Client: The target is an EthD family reductase from Actinomycetes: MPKIIAMFKFRDDKPYEECREHWKTVHSEVVTRSLPECRRYIQNVGVRVRSKAWEYDGVAELWFDDMDAIRRSFEGSRADELRADELNFADMSSSTWMIVNENEVFPGPGTAGTSA

The starting nanobody, numbered sequentially along its chain, is: QVQLQESGGGLVQPGGSLRLSCAASGFTISMYDIGWFRQAPGKEREFVAASSPGGRTTNYADSVKGRFTISTDNAKNTVYLQMNSLNSGDTAVYYCAAKSVLTDVELSPENADYWGQGTQVTVSS

Structure prediction before any mutation:
């Protein structure tokens, strides 16, 4: 099952908290309706640690059944809607992505214990 | 609906400059190689320039290298071709084309996923 990992900074012309809240609430709804083939969607924000500045503000994880599901998901009017909403919180010049296959070495808490 | 729309063509004197735009809708350019091709009357469509997503790599035909610059603006979902030091050999219809990077196939005239309608560039004395 391929996964997209997307990494980006929030816009620097808006308050950090405004961008963070938009991503967590408004953008979550946009993703839900725009990516019906996405099987799992996780939003990650950096945890502050001493002496380390993160290169990115947000890291998104999106799971799909296969590469064709990814191709279909980022075409058409739904792709336009998703991209338009990303402009509300993300610095698009900072954005990068990669597609990965997971190798689960051992199950984590709250994953394998749920039914299908 | 997927569309590529070229603009910015026109009539220009030798040594002049033009900037072509290719606005995409129905897909995000951040997941596509985007390129420019051109076709002069009676000739085959030829490669001009291409950019990988985010402009990380760019390629140019030898005939335009140093004179043309391809660039991208992800916020506008648009690719540009800045054309400087134009000469009569640059007279052609310029086409924008896109190929998904999610395949192993590189952008070429034979396997582009999408084409624009073209914009005319005419260099005349």
């Amino acid at each position: 099952m391929p996964k997209i990992i997307a990494m980006f900074k929030f816009r620097d012309d808006k308050p950090y908290e405004e961008c963070r809240e938009h991503w967590k609430t408004v953008h979550s709804e946009v993703v839900t309706r725009s990516l019906p083939e996405c099987r799992r969607y996780i939003q990650n924000v950096g945890v502050r640690v001493r002496s380390k500045a993160w290169e990115y503000d947000g890291v998104a994880e999106l799971w799909f059944d296969d590469m064709d599901a990814i191709r279909r998901s980022f075409e058409g009017s739904r792709a336009d809607e998703l991209r338009a909403d990303e402009l509300n919180f993300a610095d698009m010049s900072s954005s990068t992505w990669m597609i990965v296959n997971e190798n689960e070495v051992f199950p984590g808490p709250g994953t394998a214990g749920t039914s299908a | 609906q997927v569309q590529l729309q070229e603009s910015g063509g026109g009539l220009v004197q030798p040594g002049g400059s033009l900037r072509l735009s290719c606005a995409a809708s129905g897909f995000t350019i951040s997941m596509y190689d985007i390129g420019w091709f051109r076709q002069a009357p009676g000739k085959e469509r030829e490669f001009v320039a291409a950019s990988s997503p985010g402009g990380r790599t760019t390629n140019y035909a030898d005939s335009v290298k140093g004179r043309f610059t391809i660039s991208t603006d992800n916020a506008k979902n648009t690719v540009y071709l800045q054309m400087n030091s134009l000469n009569s050999g640059d007279t052609a219809v310029y086409y924008c084309a896109a190929k998904s990077v999610l395949t192993d196939v590189e952008l070429s005239p034979e396997n582009a996923d999408y084409w624009g309608q073209g914009t005319q560039v005419t260099v005349s004395s």

Consultant: Every structure here is computed, and every effect comes from comparing predicted interfaces rather than from measurement.

Client: What does G26→L do in the binder's CDR1?

Consultant: The mutant scores far below the starting design, which remains the reference. The backbone of G26 hydrogen-bonds to target G76 and D80, whereas with leucine no reliable binding arrangement emerges. A side chain may be hard to accommodate in so close an approach.

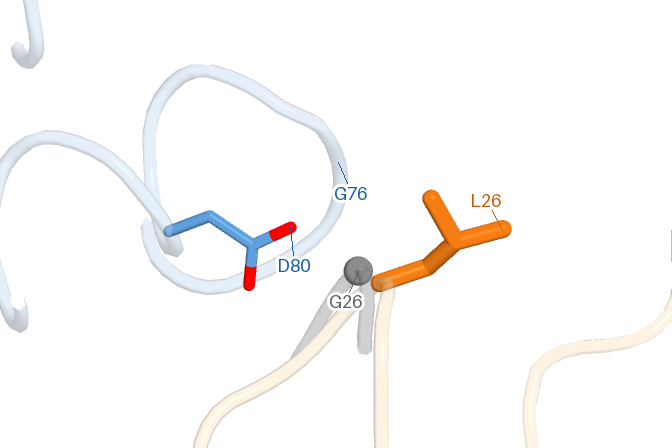
G26→L is overlaid on the reference pose near target G76 and D80, with the old residue gray, the new orange and the target blue. Here and below, any dashes link polar atoms that lie close in one sampled model; only those that persist from model to model count as bonds in the text.

Client: And M31→Y + L102→W?

Consultant: The modelled interface deteriorates sharply, and the binder's placement becomes uncertain. In the reference, CDR1's M31 rests against target F74 and W97, and CDR3's L102 against M67, I70 and R71. Large rings may overfill these sites, though either edit could be responsible.

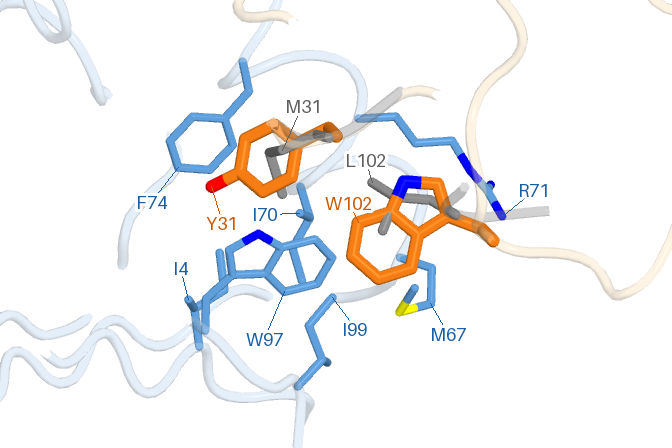
M31→Y + L102→W is overlaid on the reference pose among target M67, I70, R71, F74 and W97.

Client: What about P109→L in CDR3?

Consultant: Predicted affinity is essentially unchanged, so the reference stays. Neither residue holds a contact with the target. Elsewhere, binder Y32 settles against target E75 and binder N74 against M92, without evident benefit.

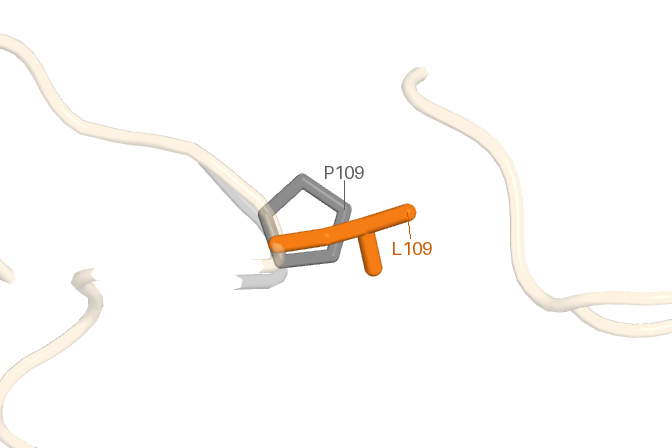
P109→L is shown with no target residue close enough to draw.

Client: How does Y32→G fare in CDR1?

Consultant: The modelled interface improves, and this mutant becomes the reference. Tyrosine's hydrogen bond to target E75 disappears, but binder T28 gains hydrogen bonds to the target's R83 and F74 backbone, and binder Y114 packs against E75. Removing the large ring may let its neighbors settle better.

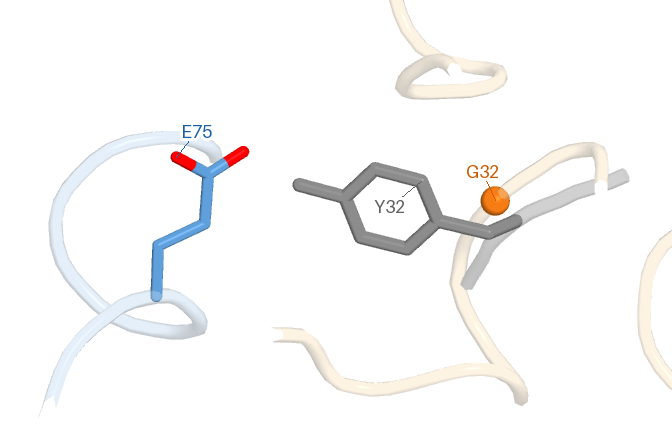
Y32→G is shown beside target E75.

Client: Next is T28→V, also in CDR1.

Consultant: It scores below the reference. Valine resembles threonine in shape but lacks the hydroxyl, so it loses those hydrogen bonds and only grazes target F74 and A79. New bonds from the binder's N74 and A75 backbone to target R83 apparently cannot compensate.

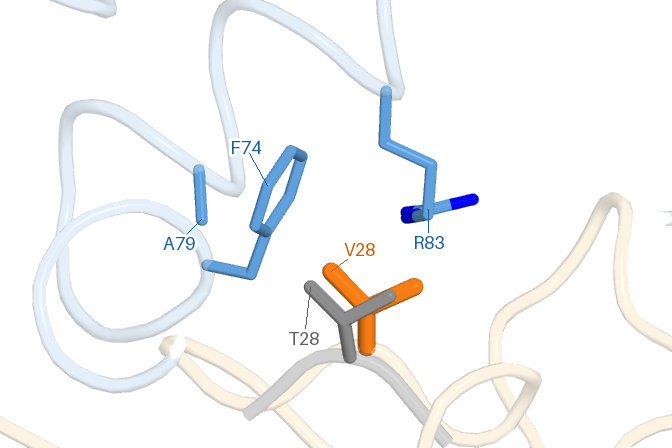
T28→V is shown near target F74, A79 and R83.

Client: And T28→L?

Consultant: Predicted affinity is again lower. Leucine does lie against target F74, A79 and R83, but that packing seems too little to replace threonine's hydrogen bonds.

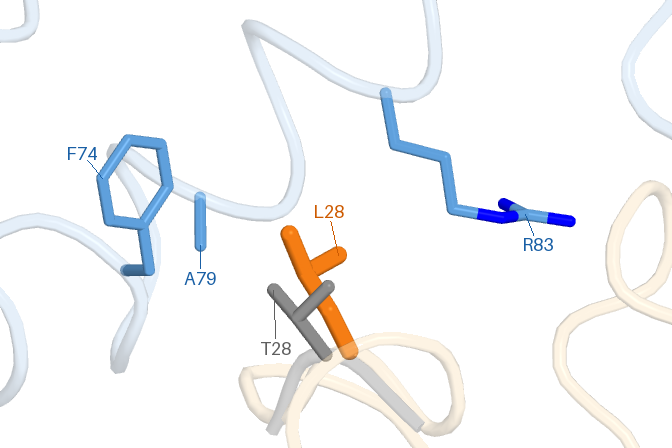
T28→L is shown with target F74, A79 and R83.

Client: What happens with T103→W in CDR3?

Consultant: The modelled interface deteriorates. Neither side chain engages the target consistently, so the contacts leave this unexplained.

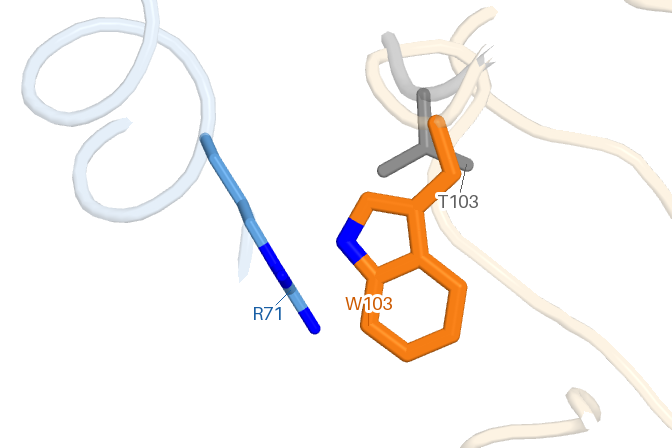
T103→W is shown near target R71.

Client: What about T28→F?

Consultant: This mutant scores about level with the reference and is not kept. The ring spreads across target F74, A79, L82 and R83. This broader packing plausibly offsets the lost hydrogen bonds where valine and leucine fall short.

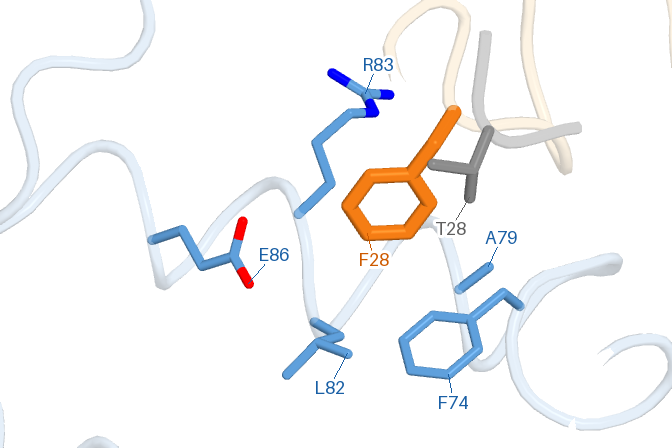
T28→F is shown among target F74, A79, L82, R83 and E86.

Client: And S30→V in CDR1?

Consultant: Predicted affinity holds steady, and serine stays. The hydrogen bond to target W97 comes from the binder's backbone, which valine supplies equally well.

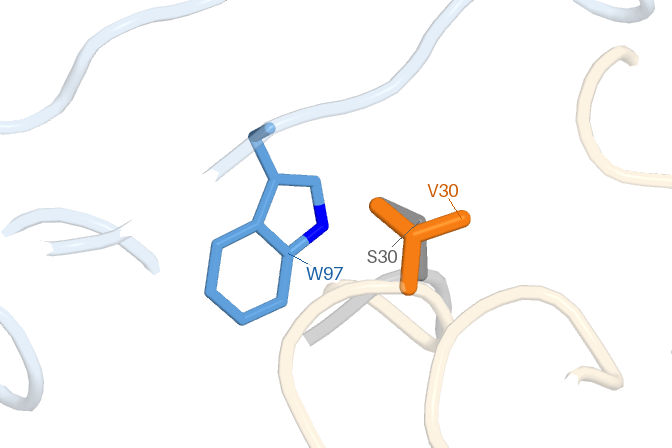
S30→V is shown beside target W97.

Client: How does T28→Y + G54→N compare?

Consultant: It scores above the reference and replaces it. Y28 packs against target F74, A79, R83 and E86, and hydrogen-bonds to E86 and the R83 backbone, combining a broad ring with polar bonding. In CDR2, where glycine had no lasting contact, N54 packs and hydrogen-bonds with target strand residues T96 and W97. Either edit could contribute.

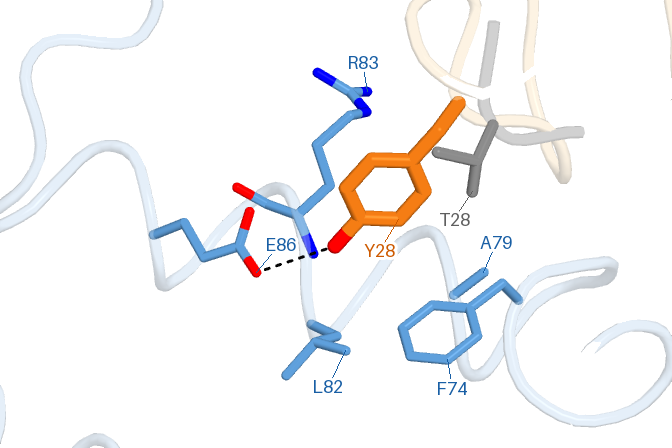
T28→Y is shown among target F74, A79, L82, R83 and E86.

Client: What does Y28→F do from there?

Consultant: Predicted affinity is lower, so tyrosine stays. The ring still packs, but its hydrogen bonds to target E86 and R83 vanish, and binder N54 loses one to W97. Since only the hydroxyl is removed, that group appears to matter in its own right.

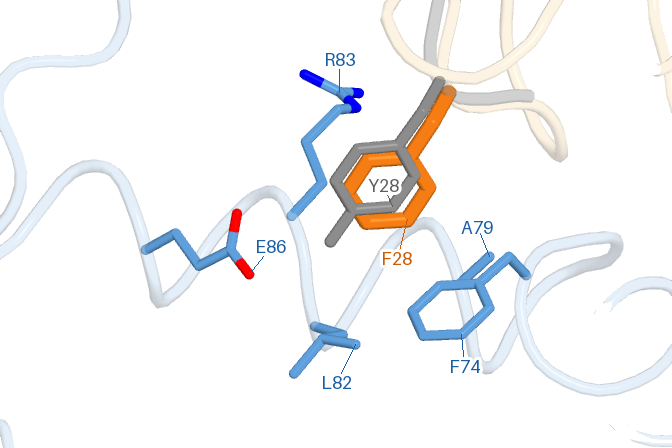
Y28→F is shown with target F74, A79, L82, R83 and E86.

Client: And S30→I + S100→K?

Consultant: The modelled interface deteriorates. I30 keeps the backbone bond to target W97 and adds packing. In CDR3, S100 only brushes target R71 and E75, and lysine merely skims E75. Binder V101 gains contacts with both, while binder L102 loses R71. That rearrangement may be costly, but neither edit can be singled out.

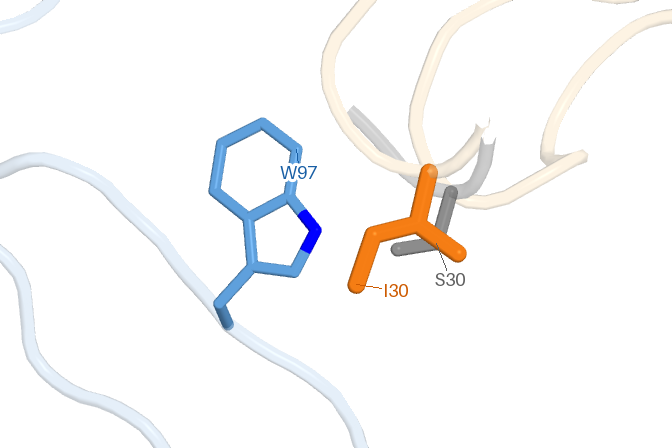
S30→I is shown beside target W97.

Client: What about G32→H?

Consultant: Predicted affinity is higher, making this the new reference. Histidine hydrogen-bonds to target E75, which glycine leaves alone, although binder N54 loses a bond to W97. Being smaller than the original tyrosine, it may reach the glutamate with less crowding.

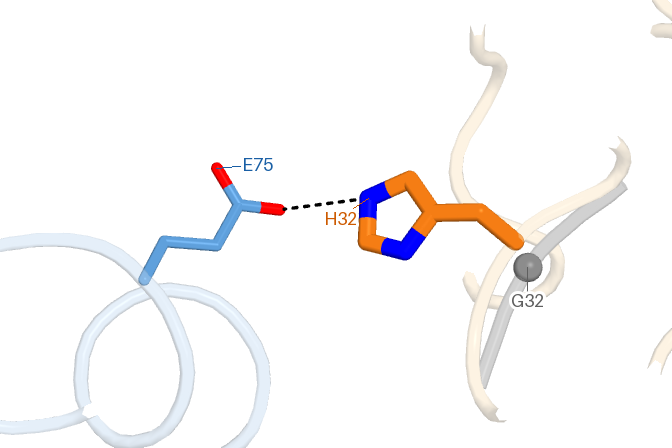
G32→H is shown beside target E75.

Client: How does D113→N fare in CDR3?

Consultant: It scores below the reference. Aspartate forms a salt bridge with target R71, whereas the similarly sized but neutral asparagine keeps no contact, which points to the charge as important. Binder N74 also loses touch with target M92.

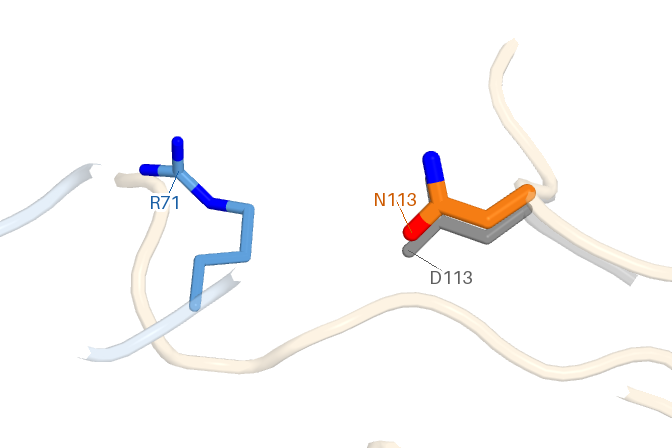
D113→N is shown near target R71.

Client: And G26→I + S100→V?

Consultant: The modelled interface deteriorates. I26 keeps the backbone bonds to target G76 and D80, so a side chain here need not break them, and V100 packs against R71. However, target E75 loses its hydrogen bond with binder H32 and its packing with binder Y114. The cost cannot be assigned to either edit alone.

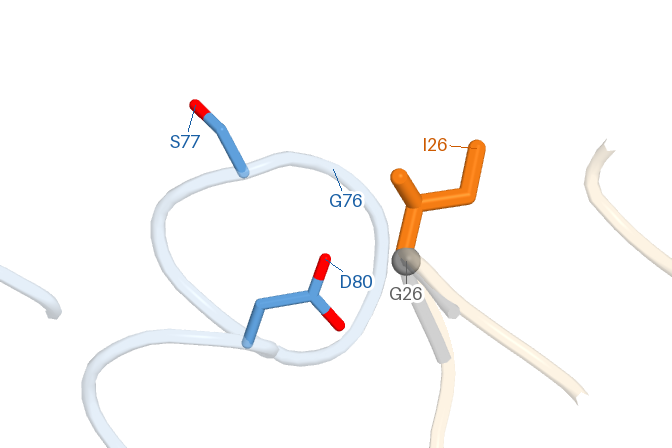
G26→I is shown near target G76, S77 and D80.

Client: What about Y114→N in CDR3?

Consultant: Predicted affinity hardly moves, and the reference stays. Tyrosine's packing and hydrogen bond with target E75 disappear, as does binder H32's bond to it. Binder N54 gains a bond to the target's S95 backbone, which may compensate, or the E75 contacts may simply be dispensable.

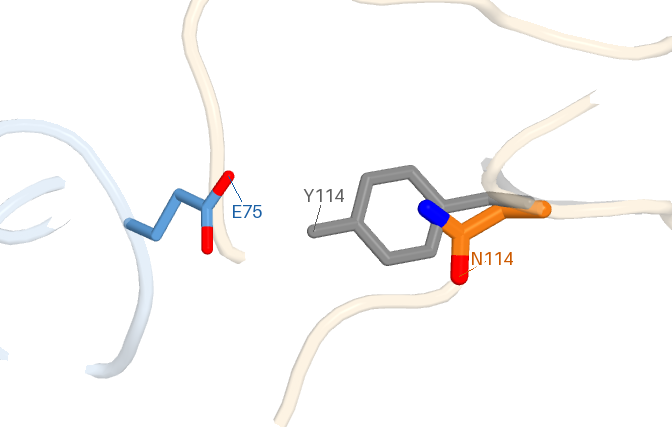
Y114→N is shown beside target E75.

Client: And L102→S?

Consultant: The mutant scores far below the reference. Small, polar serine gives up leucine's packing on target M67, I70 and R71, and binder D113 loses its salt bridge. New contacts with target E75 and W97 elsewhere do not rescue it, suggesting that leucine is a hydrophobic anchor.

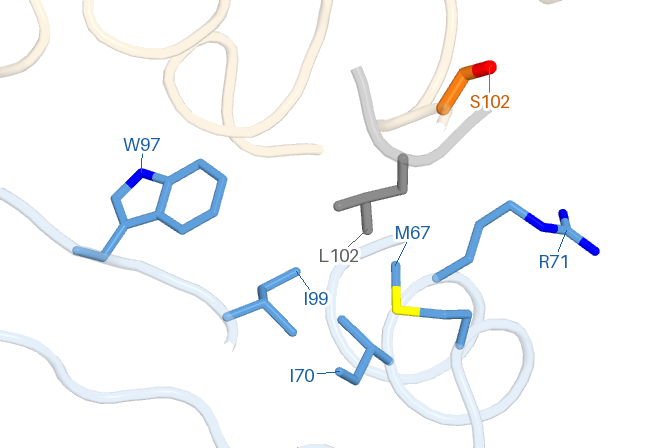
L102→S is shown among target M67, I70, R71, W97 and I99.

Client: What does S100→L + D113→L do?

Consultant: Predicted affinity is much lower, and no dependable pose emerges. The pair removes the charge that meets target R71 and adds bulk where serine only brushes R71 and E75. Both could hurt, and their shares are unknown.

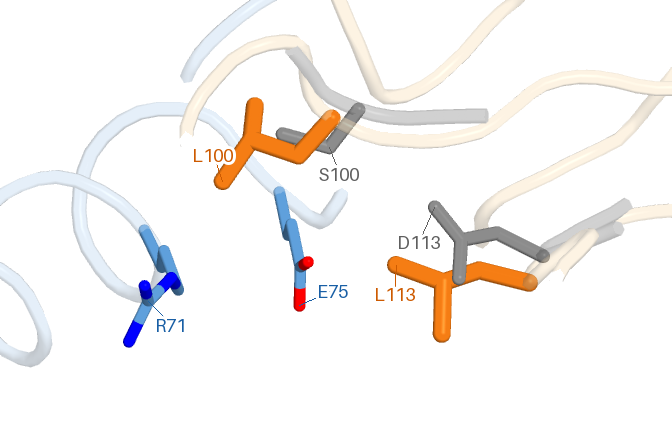
S100→L + D113→L is overlaid on the reference pose near target R71 and E75.

Client: Which design is best overall?

Consultant: The one carrying T28→Y + Y32→H + G54→N scores far above the start, with a confidently modelled interface: QVQLQESGGGLVQPGGSLRLSCAASGFYISMHDIGWFRQAPGKEREFVAASSPNGRTTNYADSVKGRFTISTDNAKNTVYLQMNSLNSGDTAVYYCAAKSVLTDVELSPENADYWGQGTQVTVSS

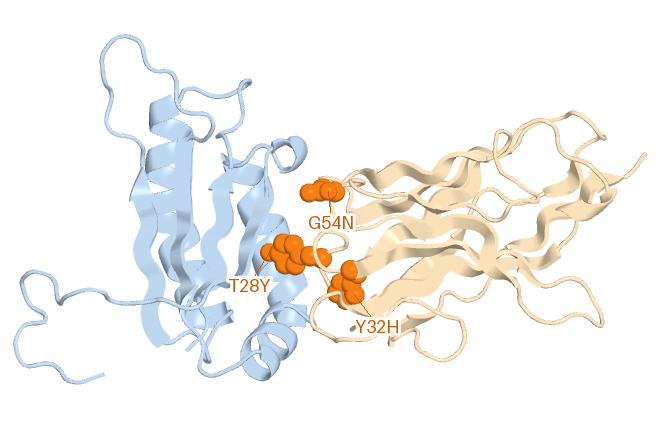
The final complex shows the target in pale blue, the binder in pale orange and the changed side chains as orange spheres.

Client: What does this target want from a binder?

Consultant: The predictions favor leucine at binder position 102 against target M67, I70 and R71, and a negative charge at 113 facing R71. At 28 they favor tyrosine, with its ring on target F74, A79 and R83 and its hydroxyl reaching E86. Histidine at 32 suits target E75, while binder Y114 appears replaceable. N54 is retained, but its own benefit is unproven and its contacts do not persist in the final model.

They also favor keeping binder G26 beside target G76 and D80, and the binder's S30 backbone, M31 and V101 against W97. The things to avoid are a small polar residue at 102, loss of charge at 113, valine or leucine at 28, leucine at 26 and tryptophan at 103. Extra bulk at 31, 100 or 102 also looks risky, though that evidence comes only from paired edits.